# Side-chain edits in a minibinder against GreA

The target was transcription elongation factor GreA from Chloroflexota.

Target sequence: MSEKVVQLTADGKKRLEAELHELITDKRQEVAERIQQAKAFGDISESGEYEDAKNEQAWVEGRIRELEQTLSHAQVIASNGNGDRSIVQLGATVTLVDESGEKEIYLLVSSPEANSRENRISDQSPIGAAVMGKRKGDKVAVSAPAGTIQFTIIGIE

Starting binder sequence: SRAELDREARRRLARLNKAGLFLGATPDKLTPEEQAVFDRFAAETGAARSKREMDHVARKLERPLERIFERFRAQ

Predicted starting complex, target first:
Amino acid sequence: MSEKVVQLTADGKKRLEAELHELITDKRQEVAERIQQAKAFGDISESGEYEDAKNEQAWVEGRIRELEQTLSHAQVIASNGNGDRSIVQLGATVTLVDESGEKEIYLLVSSPEANSRENRISDQSPIGAAVMGKRKGDKVAVSAPAGTIQFTIIGIE
Amino acid sequence: SRAELDREARRRLARLNKAGLFLGATPDKLTPEEQAVFDRFAAETGAARSKREMDHVARKLERPLERIFERFRAQ
């Protein structure tokens, strides 16, 4: 199978590297201690805390492997640095307005960098996929649980 | 006015839709029963004749919607 290059912004790569560092240096040890503490109380073979700690351990180790793989295939892209604002591309900041007039601003990134709380949307998300390749003034429609949301692209930076 | 109510209804629907999308509750992943909850919210909110009626729709559907969102959070 061909290896897949993962495109990241410079800031995105730094954030993922920091997450990986924290998982390896802090979180891994924290979870190991939780497991040991749960076992110390543990003639109760079905302790919820033990199972919770083991599930978190699996998540931590899985996330470490995922981050290592992502970073090993990472290619840093410009965060719309050359000023081509004619179309939506990875790294672009897109300003959308919905039918209610509400304005939304999103940074369009690859899935490993996505974070909805920080307005970074994946190019694989419904909104991200709909705006990719579009121009200022274009209208896009996104299927959502309670009907279609229509956005107009009013800015690309 | 009617125009103000229409804008408020659209705002409430947009917020619900965005909440669903962020949790991955896209239409293709909803059961027919779950989809019906969203459809009912949209229909009753759009037909409401006051903000108070819209608030009543939101309260009535709060628990069904939270059950749906909890399912997606748990994944």

Every structure and binding outcome here was predicted, and none was measured.

Variant 1. K18F and L30Y were made in the starting design, the first parent. On binder helix 1, Lys18 had formed salt bridges with target Asp98 and Glu104, while the binder's loop residue Leu30 lay against target Pro145. The variant scored below the parent and was dropped. It could not be placed reliably on GreA, so poor accommodation of either aromatic ring was only a possible explanation.

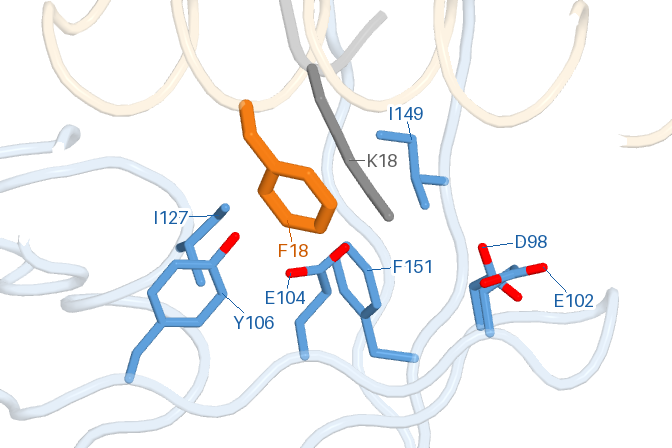
K18F near target Asp98, Glu104 and Phe151, with the old side chain gray, the new one orange and target residues blue. These views use one predicted model apiece and draw its polar contacts as dashes; the discussion ignores those that don't recur across predictions.

Variant 2. T26I in the loop and D39L in helix 2 replaced residues that only grazed target Pro126 and Pro145, respectively. Together they were predicted to diminish binding sharply and were discarded. No dependable complex emerged, and such faint original contacts did not explain the loss.

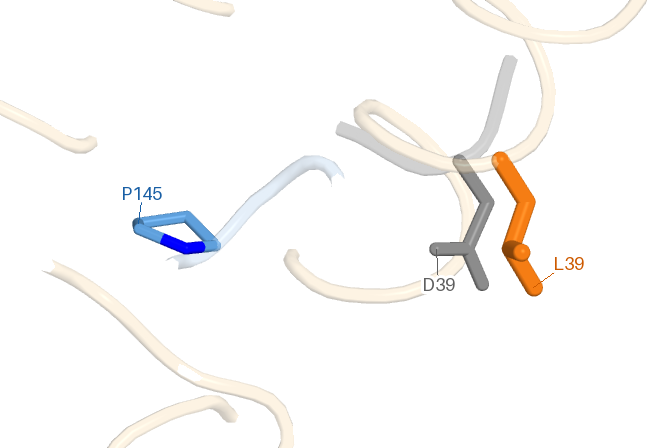
D39L near target Pro145, with the variant laid onto the parent's pose.

Variant 3. R10L and L13I altered helix 1, where Arg10 had brushed target Glu99 and Ser100, and Leu13 had brushed target Ala146. This variant scored above the parent and replaced it. Both new side chains made the same light contacts as the old, leaving the gain unexplained and neither edit individually credited.

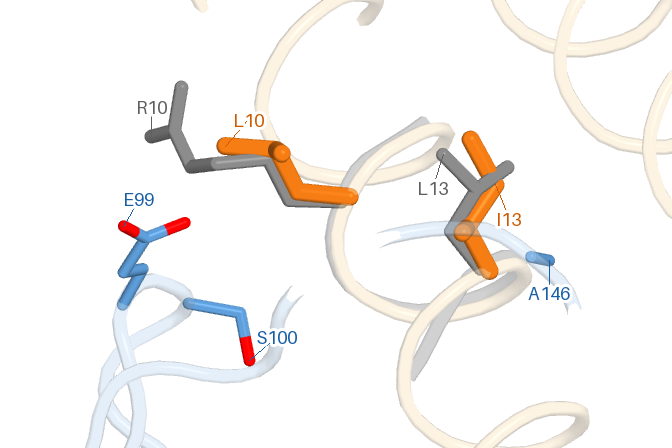
R10L and L13I beside target Glu99, Ser100 and Ala146.

Variant 4. E4R reversed a charge early in helix 1, where Glu4 had no persistent contact with GreA. Predicted binding was essentially unchanged, and the parent stayed. The arginine found no partner either, suggesting that this position lay outside the interface.

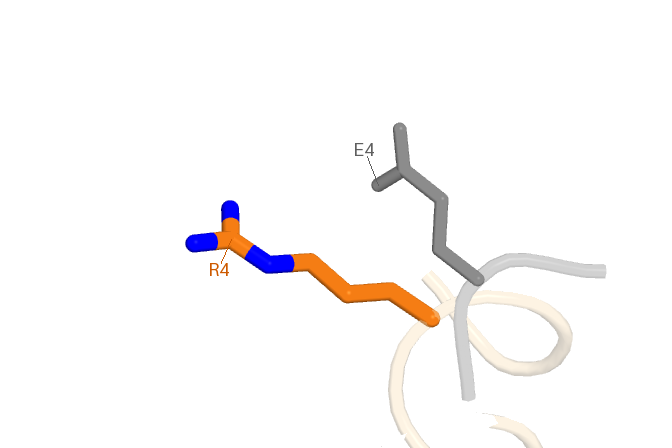
E4R, with no target residue near enough to be drawn.

Variant 5. A25V enlarged a loop residue that just reached target Pro145. The variant scored level with the parent and was not kept. Valine settled against that proline and binder Thr26 met target Pro126, but binder Leu21 lost its contact with target Pro145. The extra bulk seemed to redistribute packing without improving it.

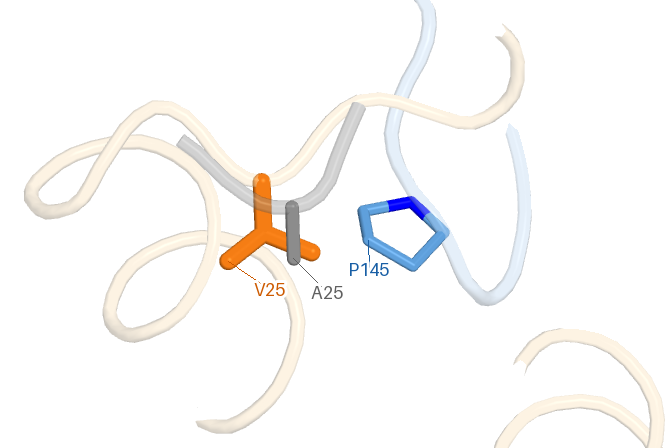
A25V next to target Pro145.

Variant 6. N17Q and P27V came together. Asn17, on helix 1, had hydrogen-bonded to the backbone of target Ala146 and Gly147, while Pro27 in the binder loop rested on target Ser143 and Ala144. The pair was computed to be strongly unfavorable and was rejected. Without a trustworthy pose, the cause remained uncertain: glutamine's extra methylene may have misplaced the amide, or losing proline may have loosened the loop.

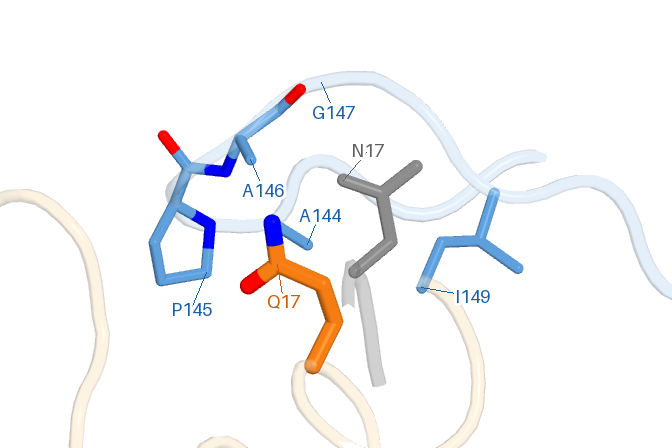
N17Q beside target Ala144, Ala146, Gly147 and Ile149.

Variant 7. R11H and L21M both fell on helix 1. Arg11 had touched target Glu102, and Leu21 had nestled among target Pro126, Val142, Ala144 and Pro145. The variant scored far below the parent and was set aside. Its position on GreA was unresolved. Flexible methionine may have filled the nonpolar patch less well than branched leucine, although the histidine could also have been responsible.

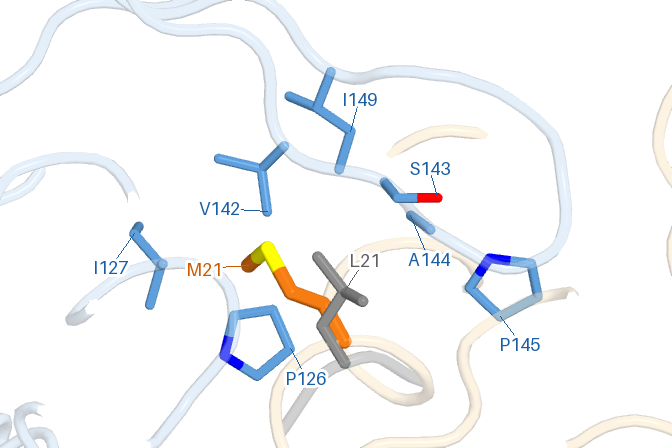
L21M among target Pro126, Val142, Ala144 and Pro145.

Variant 8. F22M replaced a helix 1 ring that lay against target Tyr106, Ser116 and Ile127. The edit was predicted to boost binding and was carried forward. Methionine kept the first two partners, exchanged Ile127 for target Ile121, and hydrogen-bonded through its own backbone to Ser116. Binder Lys18 also gained packing against target Asp98. A slimmer, flexible side chain probably let the helix seat more comfortably.

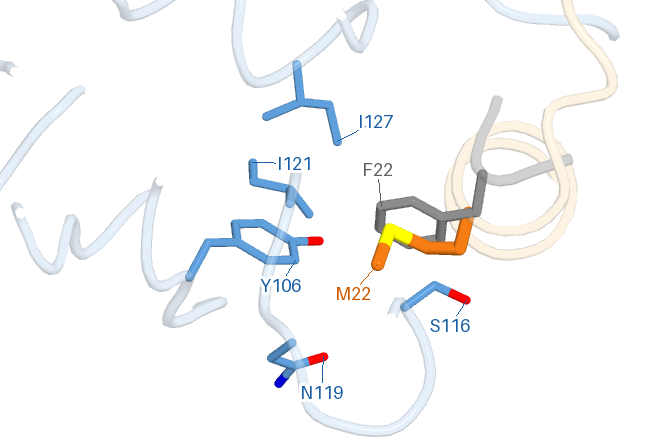
F22M with target Tyr106, Ser116, Ile121 and Ile127.

Variant 9. K18V removed the helix 1 lysine, which in this parent formed salt bridges with target Asp98, Glu102 and Glu104. The edit was computed to be roughly neutral, and lysine stayed. Valine only skimmed target Tyr106, Ile149 and Phe151, and binder Met22 lost its backbone hydrogen bond. The salt bridges apparently brought little net benefit, perhaps because pairing charges requires stripping away some of their water.

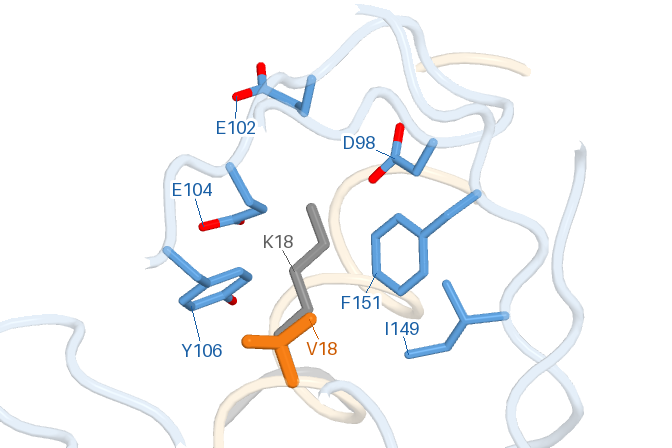
K18V near target Asp98, Glu104, Tyr106 and Phe151.

Variant 10. R11L and I13E changed helix 1, where Arg11 had formed a salt bridge with target Glu102 and Ile13 had lightly touched target Ala146. These edits were expected to hurt binding badly, and neither was retained. No reliable arrangement was found. Both made the helix more negative, which plausibly suited the acidic target surface poorly.

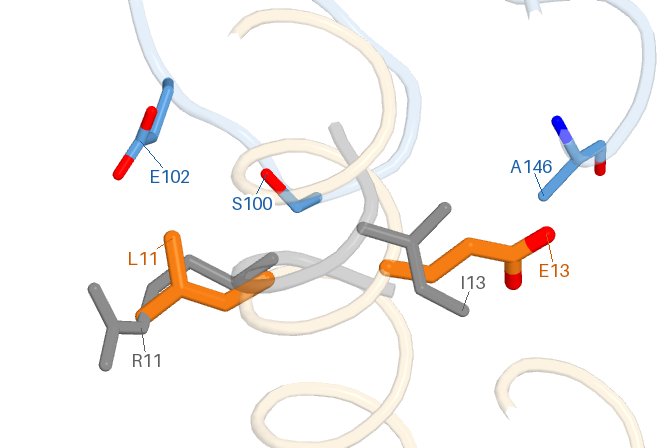
R11L and I13E with target Ser100, Glu102 and Ala146.

Variant 11. R15H on helix 1 was paired with Q35R on helix 2. Arg15 had formed a salt bridge with target Glu102, and Gln35 a hydrogen bond with the backbone of target Pro145. The variant scored below the parent, which was kept. Neither replacement held a steady contact, and binder Arg11, Asn17 and Met22 also lost polar interactions. The cost may therefore have spread beyond the edited sites.

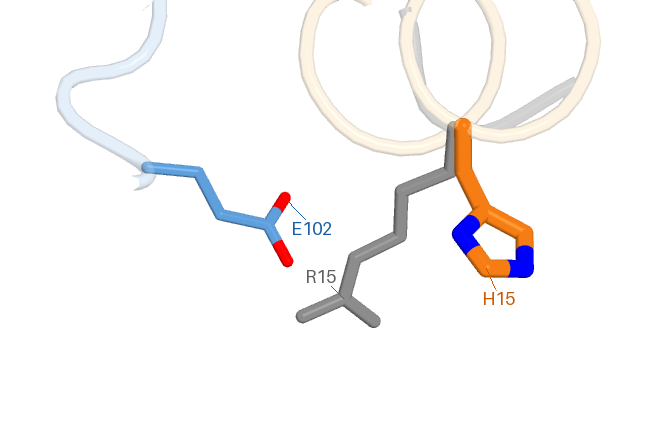
R15H near target Glu102.

Variant 12. N17I replaced the helix 1 amide bonded to the backbone of target Ala146 and Gly147, while A25W replaced the loop alanine at the edge of target Pro145. Predicted binding diminished greatly, and both edits were dropped. The complex could not be modelled with confidence. Isoleucine's side chain cannot hydrogen-bond, a likely liability, though tryptophan might also have crowded the loop.

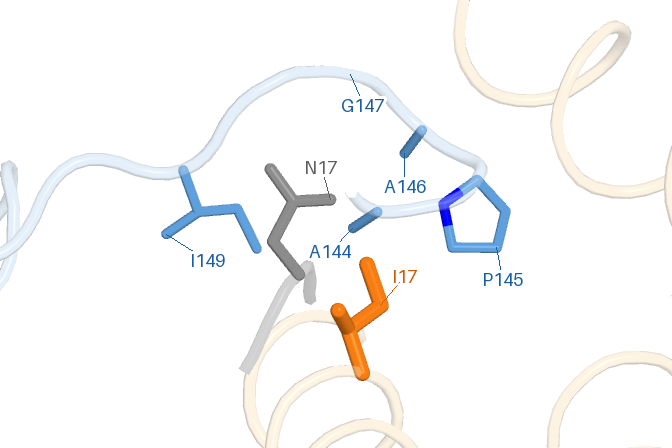
N17I beside target Ala146, Gly147 and Ile149.

Variant 13. A14N and G20A enlarged two small helix 1 residues. Ala14 had scarcely reached target Asp98 and Ile149, and Gly20 had no lasting contact. The pair was computed to be favorable, and this variant became the parent. Asn14 hydrogen-bonded to target Asp98 and Glu99, and Ala20 leaned on target Pro145. Binder Leu10 and Ile13 made firmer contacts, although Met22 lost its backbone hydrogen bond. New polar bonds, closer packing and alanine's preference for helices could each have contributed.

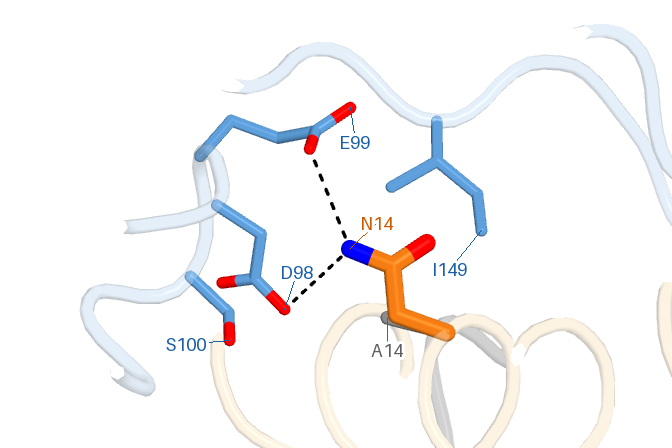
A14N with target Asp98, Glu99, Ser100 and Ile149.

Variant 14. K18H and Q35I removed the helix 1 salt bridges to target Asp98 and Glu104 and the helix 2 hydrogen bond to target Pro145. The combination was expected to hurt binding and was not adopted. Histidine touched target Glu104 and hydrogen-bonded to target Tyr106, but Ile35 found no partner, and binder Ile13 lost its packing against target Ala146. Since valine had been tolerated at position 18, the histidine ring or the missing glutamine seemed a likelier cause than lost charge.

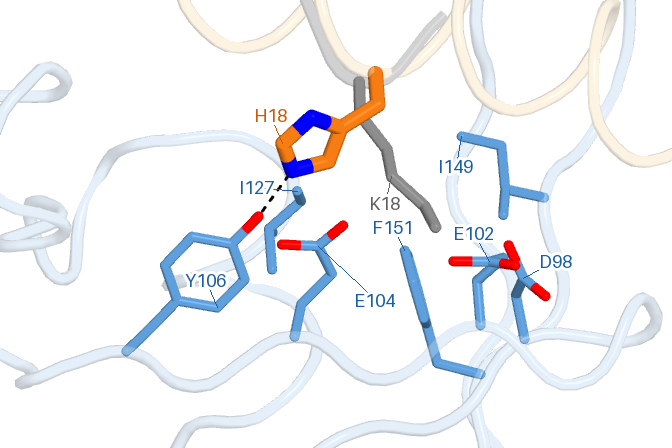
K18H near target Asp98, Glu104 and Tyr106.

Variant 15. P27Y and F38Y put tyrosines in the loop and helix 2. Pro27 had lain along target Ser143 to Pro145, and Phe38 against target Pro145 and Ala146. The variant scored far below the parent and was discarded. The binder shifted: Tyr27 had no stable contact, Tyr38 kept only Pro145, and binder Phe41 and Thr45 met the target loop. Binder Arg7, Leu10 and Arg11 lost contacts, suggesting that the added bulk did not fit the original arrangement.

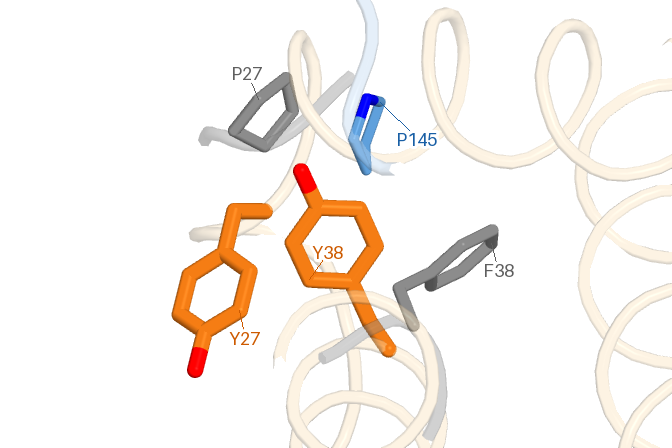
F38Y and P27Y around target Pro145, with the parent laid onto the variant's pose.

Variant 16. N14I and M22A edited helix 1, where Asn14 had bonded to target Asp98 and Glu99, and Met22 had contacted target Tyr106, Ser116 and Ile121. The variant scored about the same as the parent, which remained. Ile14 still rested on Asp98, while Ala22 hardly reached Ser116. Neither the asparagine's hydrogen bonds nor methionine's bulk appeared essential, although opposing effects could have cancelled. The earlier F22M gain may thus have come mainly from removing the ring.

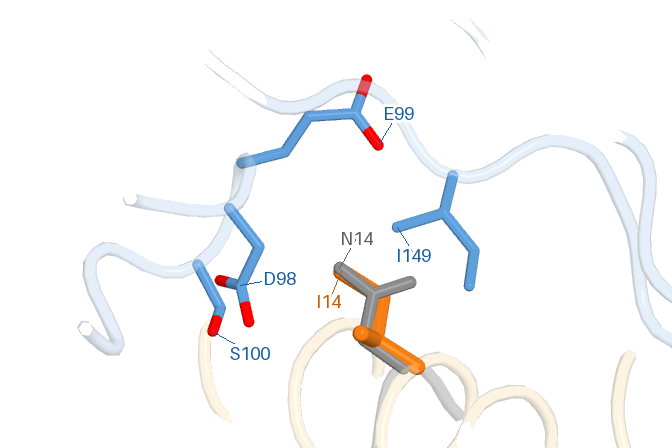
N14I beside target Asp98 and Glu99.

Variant 17. L10H and N14R replaced the helix 1 leucine lying against target Glu99 and Ser100 and the asparagine bonded to target Asp98 and Glu99. They were predicted to diminish binding and were left behind. Arg14 formed a salt bridge with Glu99, but His10 disengaged, and binder Arg7, Arg11 and Arg15 lost interactions with target Ser100 or Glu102. The new charge pair apparently could not offset a looser helix contact.

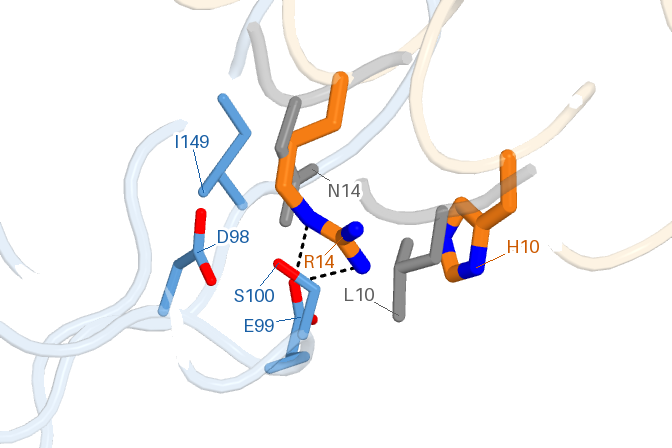
N14R and L10H near target Asp98, Glu99 and Ser100.

Variant 18. L10H was next combined with P27F. Leu10 on helix 1 had contacted target Glu99 and Ser100, and the loop's Pro27 had covered target Ser143 to Pro145. The result was computed to be unfavorable, so the parent stood. Neither new ring engaged GreA steadily, and binder Arg7 again lost its hydrogen bond to the Ser100 backbone. That repeated loss pointed toward L10H, though the edit was never tested alone.

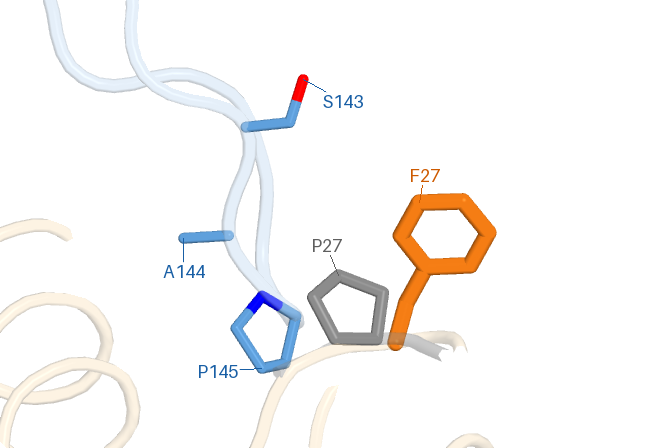
P27F beside target Ser143, Ala144 and Pro145.

Variant 19. N17L and P27G replaced the helix 1 asparagine bonded to target Ala146 and Gly147 and the loop proline resting on target Ser143 to Pro145. The variant scored far below the parent and was rejected. No credible pose was obtained. Leucine resembles asparagine in size but lacks its amide, and glycine frees a backbone that proline restrains, so either edit could have undermined the fit.

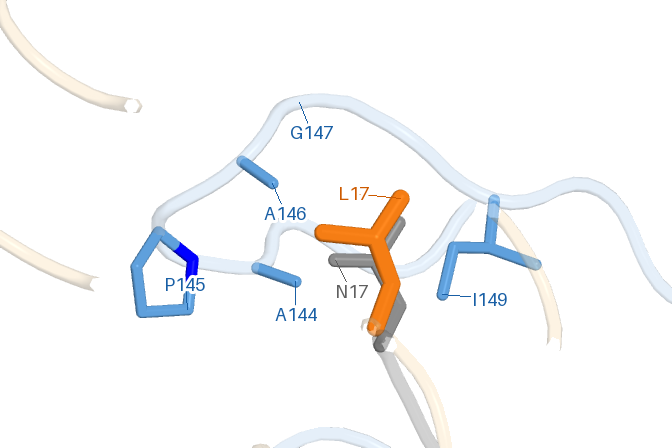
N17L with target Ala144, Ala146, Gly147 and Ile149.

The best design overall was variant 13, which carried R10L, L13I, A14N, G20A and F22M. It scored far above the start, and its interface was predicted with confidence.

Final binder sequence: SRAELDREALRRINRLNKAALMLGATPDKLTPEEQAVFDRFAAETGAARSKREMDHVARKLERPLERIFERFRAQ

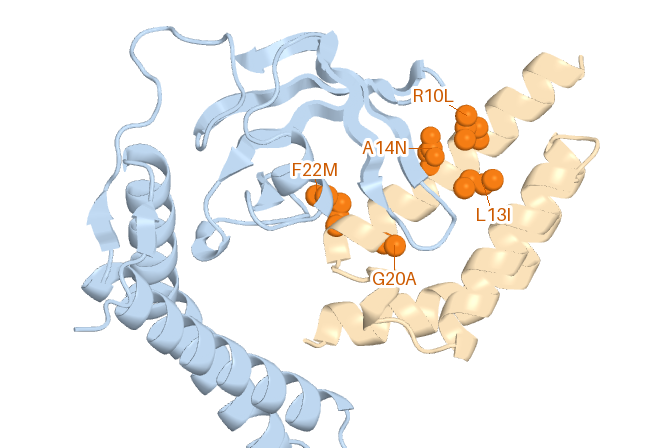
The final complex, with the target pale blue, the binder pale orange and side chains that differ from the start as orange spheres.

The predictions favored a binder that enclosed the target stretch from Ser143 to Gly147, which offered small side chains and accessible backbone. Binder Asn17 and Gln35 supplied amides for hydrogen bonds to that backbone, while Ile13, Ala20, Leu21, Pro27, Leu30 and Phe38 supplied nonpolar packing. Leu21 also reached target Pro126 and Ile127. The case was strongest for keeping Asn17 and Pro27: every variant that replaced either scored below its parent, though each carried a second edit.

Along the target's acidic stretch from Asp98 to Glu104, the favored binder had arginines at 11 and 15 facing target Glu102, leucine at 10 and asparagine at 14, with Arg7 bonding to the backbone of target Ser100. Some positions allowed latitude. Binder position 18 accepted lysine or valine, and isoleucine at 14 was tolerated together with alanine at 22. At position 22, methionine was preferred to phenylalanine.

The predictions disfavored variants with aromatic rings at binder positions 10, 18 or 27, and those that gave up Arg11, Arg15 or Gln35, although all of this evidence came from paired edits. Overall they favored compact side chains and well-placed amides around the target loop, with positive charge retained opposite the acidic patch.